# Nanobody recognition of a YdhG-like protein

The target is a YdhG-like domain-containing protein from Dyadobacter.

Target sequence: MRDIDRYFMEKPEPARSCLVALRHLILSFDPQIREDWQYKMPFYKLGPKRLCYLWTEKKAGTPYLGIVDGYLLDHPLLLAEKRSRMKILLINPAEDLPLETIHEILEKARANLRIQ

Starting nanobody, numbered sequentially along its chain: QVQLQESGGGLVQAGGSLRLSCAASRSISEFYSMNWYRQPPGMQRELVATIIRTGSTNYADSVKGRFTISRDRARNTVYLQMNSLKPEDTGVYYCNAIRQSSRPGAIDYYWGQGTQVTVSS

Structure prediction before any mutation:
Amino acid sequence: MRDIDRYFMEKPEPARSCLVALRHLILSFDPQIREDWQYKMPFYKLGPKRLCYLWTEKKAGTPYLGIVDGYLLDHPLLLAEKRSRMKILLINPAEDLPLETIHEILEKARANLRIQ
Amino acid sequence: QVQLQESGGGLVQAGGSLRLSCAASRSISEFYSMNWYRQPPGMQRELVATIIRTGSTNYADSVKGRFTISRDRARNTVYLQMNSLKPEDTGVYYCNAIRQSSRPGAIDYYWGQGTQVTVSS
């Protein structure tokens, strides 16, 4: 079993189902995305460039979608907090997934990578 | 309770065309995305094309310019038009649909049974 598969399978609910759903949404967003295991985290790449990653908050375990070049994106739901480069979208696993918001953020993040 | 039925596969010579159809038992407006995957002989299933609710599309590099995903909301059907077919396009083609689950924080996945595409040289 690959380390990345173990990461998703060993997460407690409700985060596990949410992270698995996010994984599928990212991979189905663009056929060119490749999943990679970097820094003990799932990363999603377009060619050599990192688009996004999946993680959880340390205290509450809240799942989030991390945008690697978040500083190039401005969206009301993307949070920088103390990050200088990356921004995150917190995902409440007790609610419906914000499918349209996730798609919009991924589109903008991809567009920024293609400009570079 | 969602059924996806693929059709339109078959044997075709290299350079030929096929149009795959995926009929859904529900309104395709219920789905966030509809997707075509393929499984070449001895290989893992791979995403080929996707169309999301807004109509935005994306393609694998190996099929760009040759394949077109489209939909007909009135017929609840998604199509894959495959032109300039190559032997490496051979495989089982699967329709897939994704929508918000009734379970919070989750999505539902639906798969068709697949349709064989064989491209001879």

All structures and binding outcomes described here are computed predictions, not experimental measurements.

## Design 1: R103P

The starting nanobody is the first reference. R103P replaces an arginine in its CDR3 loop that only grazes target S17. The substitution is predicted to be beneficial, and this design becomes the reference.

The proline makes no lasting contact itself, but its neighbours gain some: binder Q100 with target L99, binder P104 with target D96, and binder A106 with target S17. Binder N58 loses touch with target D30. Proline restricts the backbone, so it may help by holding CDR3 in a shape that suits the target.

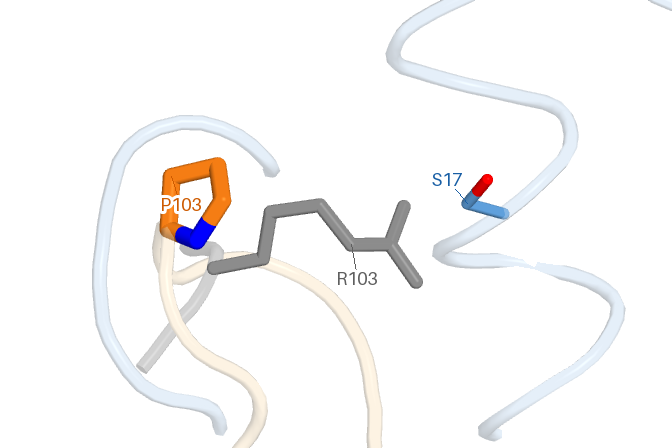
R103P near target S17, with the old side chain in gray, the new one in orange and target residues in blue. Throughout, dashed lines are the polar contacts of just the one model drawn; the text follows the consensus of the predictions, so the two can differ.

## Design 2: Y32I and R53G

Binder Y32, in CDR1, rests against target L25 and L99, while binder R53, in CDR2, forms a salt bridge with target E100. With Y32I and R53G together, predicted affinity falls sharply, and neither is kept.

Isoleucine reaches only target L99, and glycine has no side chain to pair with target E100. Both the reduced hydrophobic cover and the missing charge pair could contribute.

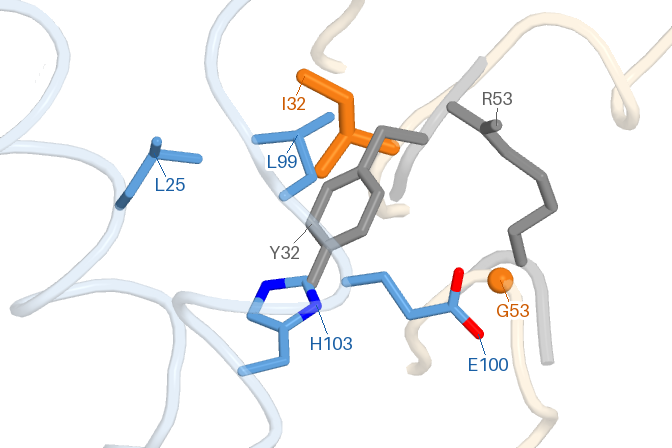
Y32I and R53G beside target L25, L99, E100 and H103.

## Design 3: Y32F

Y32F removes just the hydroxyl from the binder tyrosine lying against target L25 and L99. The design is predicted to bind more tightly and becomes the reference, carrying P103 and F32.

The phenylalanine ring meets target L99, E100 and H103, all on a helix. A plain aromatic ring probably settles more easily against this partly hydrophobic patch, because it has no hydroxyl that must give up water on binding.

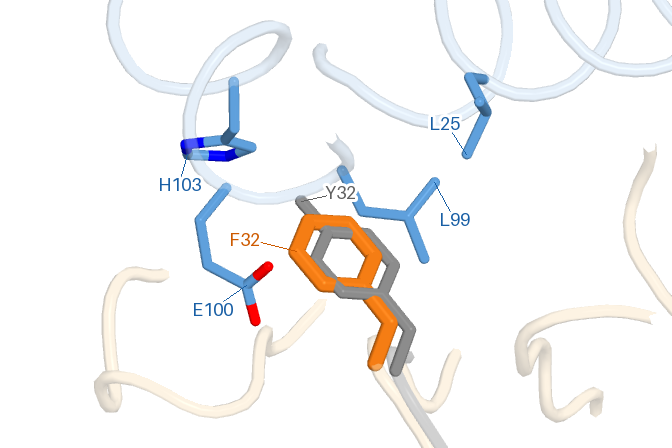
Y32F among target L25, L99, E100 and H103.

## Design 4: G105K

Binder G105, in CDR3, forms a backbone-to-backbone hydrogen bond with target E95. G105K gives this position a long, positively charged side chain. The modelled interaction gets much weaker, so glycine stays.

The hydrogen bond disappears, and the lysine merely brushes target S17. The loop shifts: binder P103 now meets target A94 and E95, while binder P104 leaves target A94 and picks up target P14. A hydrogen bond from binder S56 to target E107 also goes. Glycine's small size and backbone freedom probably allow a close approach that lysine prevents.

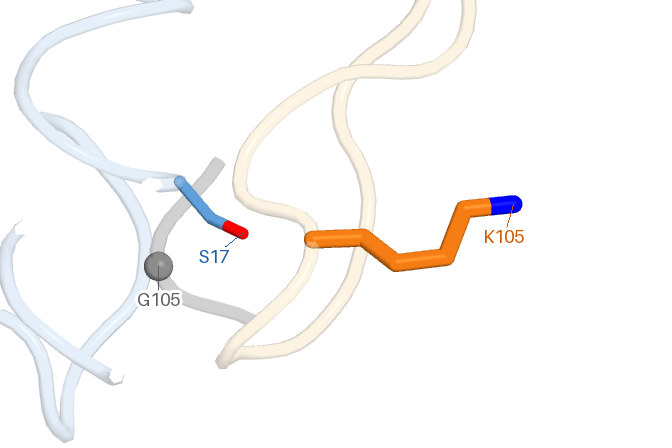
G105K near target S17, with the old binder laid onto the new pose.

## Design 5: F32Y and Y59P

F32Y returns the hydroxyl to the binder ring that contacts target L99, E100 and H103. Y59P replaces a CDR2 tyrosine at the fringe of target P31 and Q32. The pair underperforms in silico and is set aside.

The restored tyrosine touches target L25 and L99 and hydrogen-bonds to target H103, while the proline remains peripheral. Binder N58 gains contact with target D30 and P31 but loses its hydrogen bond to target R110, and binder S56 loses its bond to target E107. Proline may distort CDR2, although undoing Y32F could explain the decline by itself.

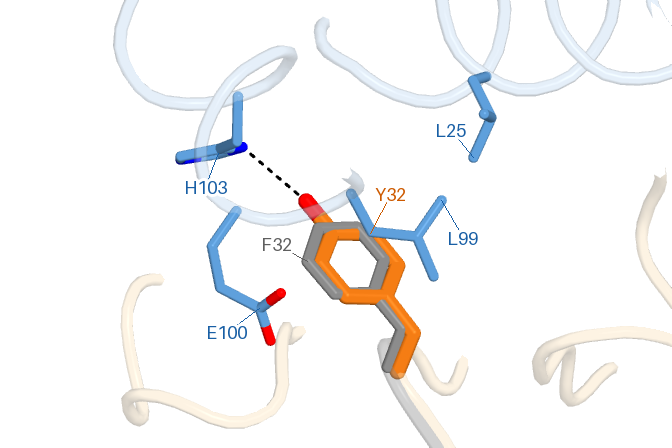
F32Y beside target L25, L99, E100 and H103.

## Design 6: I98F

Binder I98, near the start of CDR3, leans on target H24. I98F exchanges its branched side chain for an aromatic ring. The substitution is predicted to be neutral, and the reference keeps isoleucine.

Phenylalanine contacts target L25 and S28 instead, while binder I107 loses its contact with target L25. The larger residue seems to redistribute packing along this helix without improving it.

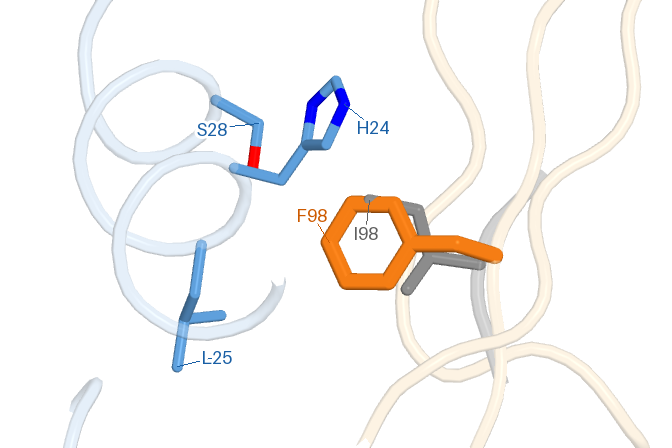
I98F beside target H24, L25 and S28.

## Design 7: Q100E and G105F

Binder Q100 lies against target D96, L97 and L99 and hydrogen-bonds to the backbone of L97, while binder G105 bonds to the backbone of target E95. Q100E and G105F together are predicted to be strongly deleterious, and both are discarded.

No reliable binding arrangement emerges. Glutamate lacks glutamine's hydrogen-bond donor and would bring negative charge near target D96, and phenylalanine may crowd the space around the glycine. Either could be responsible.

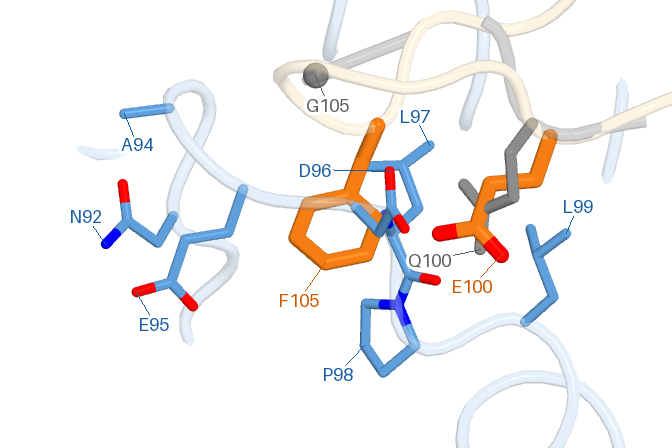
G105F and Q100E laid onto the earlier design's pose, with target N92 and A94 through L99.

## Design 8: P104Y

Binder P104, in CDR3, nestles against target loop residues A94, E95 and D96. With P104Y, predicted affinity drops steeply, and proline is retained.

The variant cannot be placed on the target with confidence. Tyrosine is both bulkier and less constrained than proline, so it may spoil the local fit or loosen the turn that presents binder G105 to the target backbone.

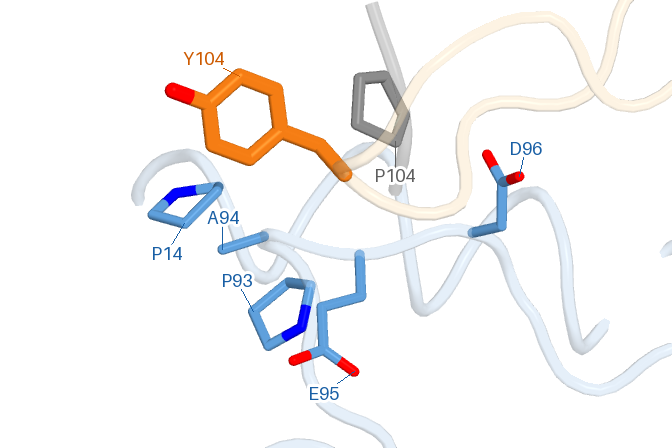
P104Y laid onto the earlier design's pose, near target P14, P93, A94, E95 and D96.

## Design 9: I98L

I98L moves the branch point of the binder side chain that contacts target H24. Predicted affinity is essentially unchanged, and the reference stands.

Leucine touches target L25 instead. Taken with I98F, this suggests that the position accepts several hydrophobic shapes, each finding a comparable resting place on the helix.

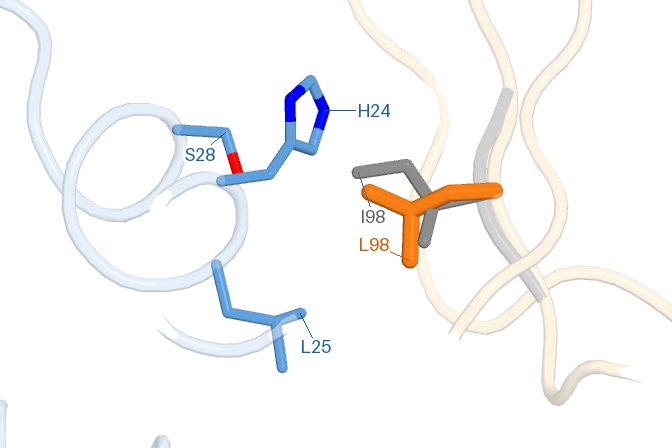
I98L beside target H24, L25 and S28.

## Design 10: F32Y and G105V

F32Y alters the binder ring against target L99, E100 and H103, and G105V replaces the glycine bonded to the backbone of target E95. This design is predicted to bind far more weakly and is not carried forward.

Its position on the target is uncertain. Tyrosine at binder position 32 is compatible with a defined interface in earlier designs, so suspicion falls mainly on valine, whose branching restricts the backbone. The pair does not isolate that effect.

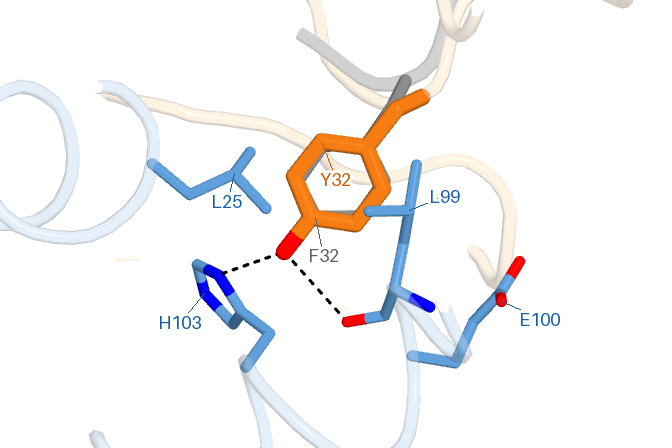
F32Y with target L25, L99, E100 and H103.

## Design 11: F32Y and I107V

Here F32Y, at the contact with target L99, E100 and H103, accompanies I107V, which shortens a CDR3 side chain spanning target A21, H24 and L25. The modelled interaction gets weaker, leaving the reference in place.

Tyrosine touches target L25, L99 and E100 and hydrogen-bonds to target H103. Valine reaches only target A21. Lost packing on the helix is a plausible cost, but it cannot be separated from the return to tyrosine.

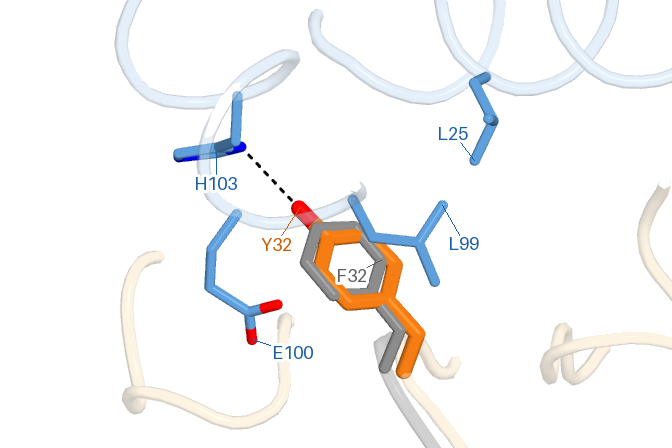
F32Y next to target L25, L99, E100 and H103.

## Design 12: N58H

Binder N58, in CDR2, hydrogen-bonds to the backbone of target F29 and to target R110. N58H replaces its amide with an imidazole ring. The design underperforms by a wide margin in silico, so asparagine stays.

Histidine contacts and hydrogen-bonds to target H103 and E107 instead. The original bonds vanish, as does the one between binder S56 and target E107. The compact amide apparently fits a polar network that the ring disrupts, and the new bonds do not compensate.

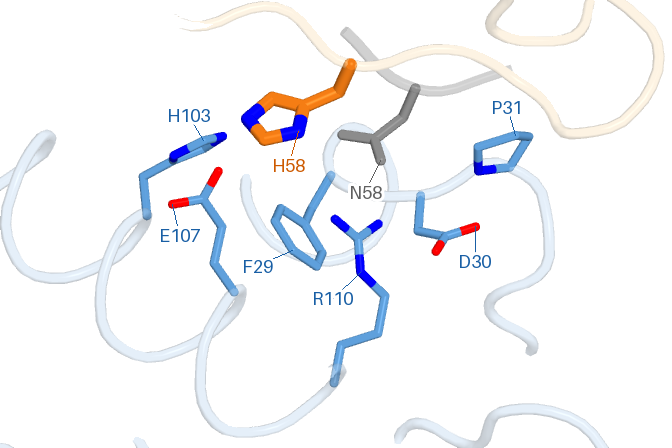
N58H with target F29, D30, P31, H103, E107 and R110.

## Design 13: A106F

Binder A106, in CDR3, sits against target S17. A106F enlarges its methyl group to an aromatic side chain. Predicted affinity falls markedly, and the substitution is dropped.

Phenylalanine still touches target S17 but gains no other partner. Elsewhere, binder Q100 loses contact with target L99, and binder A60 with target P31. The added bulk may nudge the nanobody out of its close fit.

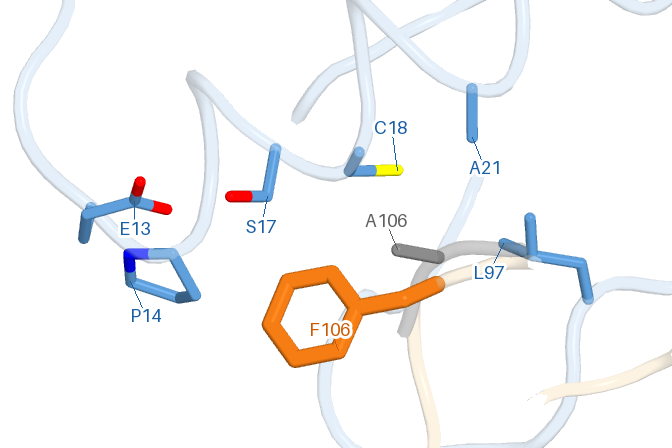
A106F with target E13, P14, S17, C18, A21 and L97.

## Design 14: F32L and G105N

F32L puts an aliphatic side chain where the binder ring meets target L99, E100 and H103. G105N replaces the glycine paired with the backbone of target E95. The combination is predicted to be highly deleterious and is not adopted.

The model finds no convincing bound arrangement. Asparagine can often adopt the backbone angles that glycine uses in turns, but it still needs room for a side chain. That demand, the loss of the aromatic ring, or both may account for the result.

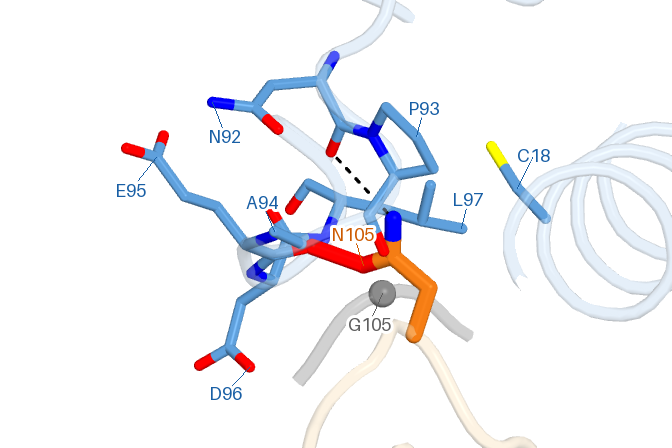
G105N with target C18 and N92 through L97.

## Design 15: F32Q and G105T

F32Q makes the binder's contact with target L99, E100 and H103 polar, while G105T adds a branched side chain at the backbone bond to target E95. The modelled interaction weakens greatly, and the reference is unchanged.

Again the binding geometry is unresolved. Glutamine would cover target L99 less well, and threonine may hinder the approach of CDR3. Their individual shares are unknown.

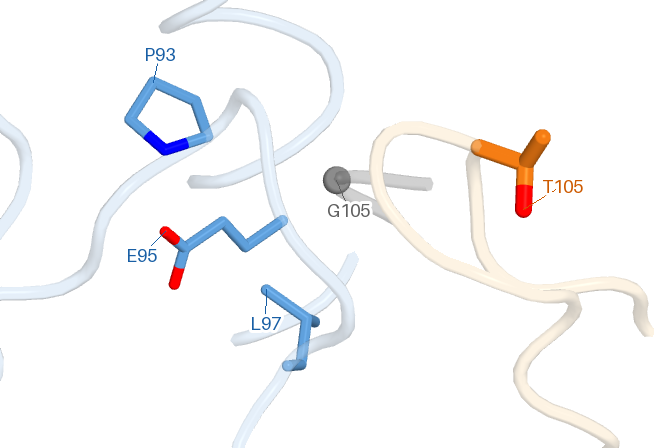
G105T laid onto the earlier design's pose, near target P93, E95 and L97.

## Design 16: P104W

P104W places tryptophan where the binder proline meets target A94, E95 and D96. The variant is predicted to bind much more weakly, so P104 remains.

As with P104Y, no dependable complex is obtained. Both results suggest that a large aromatic surface cannot stand in for proline's compact shape and constrained backbone.

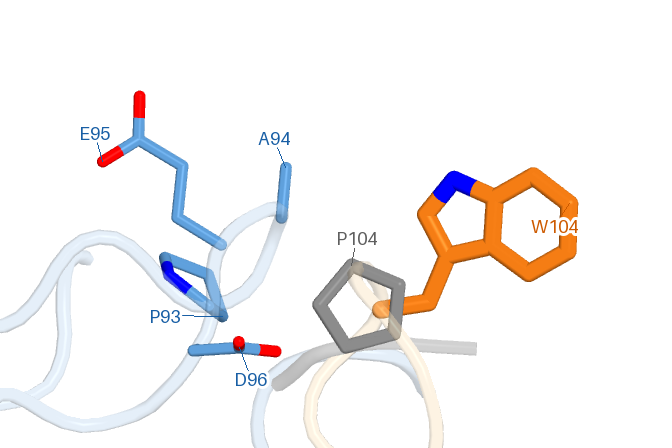
P104W beside target P93, A94, E95 and D96.

## Design 17: S102R and Y109L

S102R and Y109L change CDR3 residues that have no persistent target contact in the reference, although binder Y109 touches target H24 in the starting nanobody. Predicted affinity rises, and the design becomes the reference with both substitutions.

Leucine now rests against target H24, while arginine makes no steady contact. The leucine's fit is the visible explanation, but arginine could affect loop shape or attraction to the nearby acidic target loop. Neither substitution is tested alone.

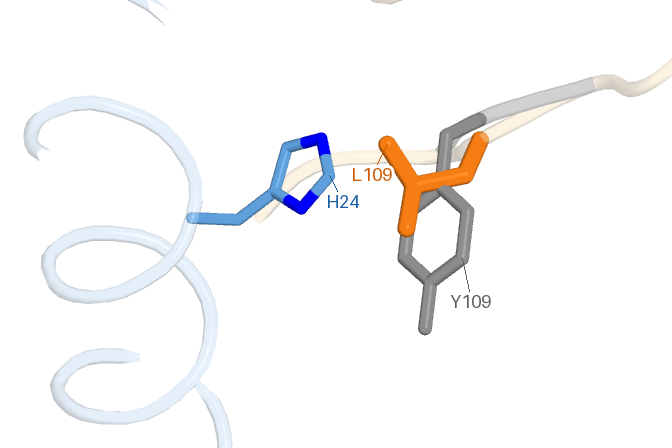
Y109L beside target H24.

## Design 18: Y59M

Binder Y59 only skims target P31 and Q32. Y59M replaces its ring with a flexible, sulfur-containing chain. The modelled interaction stays about as strong as before, and tyrosine is kept.

Methionine makes the same marginal contacts, which suggests that this side chain contributes little to recognition.

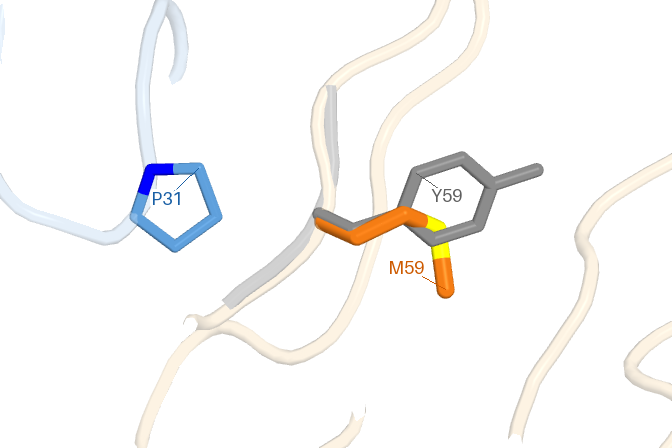
Y59M near target P31.

## Design 19: Q100W

Q100W replaces the binder glutamine that fits against target D96, L97 and L99 and hydrogen-bonds to the L97 backbone. The substitution is predicted to be severely deleterious, and the reference retains glutamine.

The variant has no well-defined placement on the target. Tryptophan is probably too large and rigid to reproduce the amide's hydrogen bond. The result with Q100E is consistent with a need for glutamine, although that design also alters binder G105.

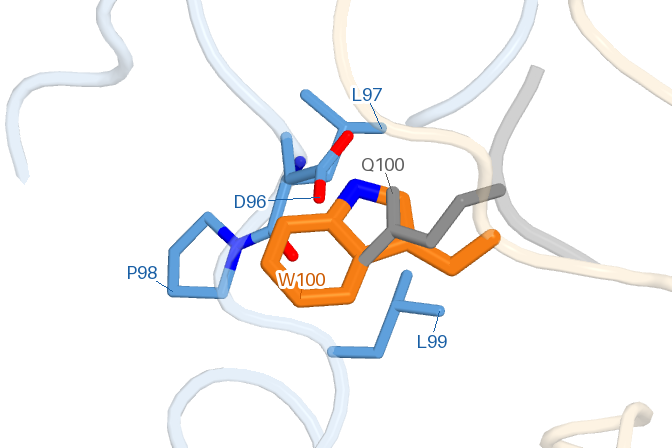
Q100W laid onto the earlier design's pose, with target D96, L97, P98 and L99.

## The resulting nanobody

Design 17 is the best overall, carrying Y32F, S102R, R103P and Y109L. It is predicted to bind far more tightly than the starting nanobody, and its interface is modelled with confidence.

Final sequence: QVQLQESGGGLVQAGGSLRLSCAASRSISEFFSMNWYRQPPGMQRELVATIIRTGSTNYADSVKGRFTISRDRARNTVYLQMNSLKPEDTGVYYCNAIRQSRPPGAIDLYWGQGTQVTVSS

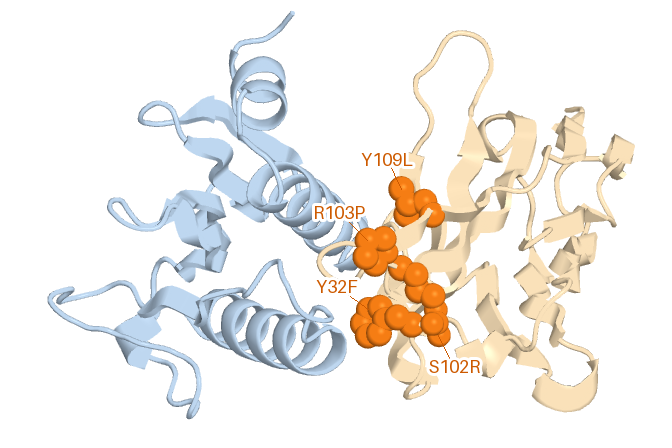
The final complex, with the target in pale blue, the binder in pale orange and side chains that differ from the start as orange spheres.

## What this target wants from a binder

The predictions favor a compact, constrained CDR3 against the target loop from A94 to L97. Binder P103 appears to shape this segment, P104 supplies a close fit, and G105 and Q100 hydrogen-bond to the target backbone. A small residue at binder position 106 suits target S17.

On the target helices, the models favor hydrophobic cover. Binder F32 lies across target L25, L99, E100 and H103, and phenylalanine is preferred to tyrosine even though tyrosine can form a hydrogen bond there. Binder I107 spans target A21, H24 and L25, with binder I98 and L109 also meeting target H24. Position 98 accepts leucine or phenylalanine as well.

Polar contacts from CDR2 complete the predicted interface: binder N58 with target F29 and R110, binder S56 with target E107, and binder R53 with target E100. Of these binder residues, only N58 is tested alone. Framework L47, A60 and D61 meet the target around P31 and Q32, and binder I52 touches target H103, but none of them is varied.

The predictions argue against large aromatic residues at binder positions 100, 104 and 106, histidine at 58, and replacement of G105. Every design lacking that glycine is predicted to bind much more weakly, although only lysine is tried there in isolation.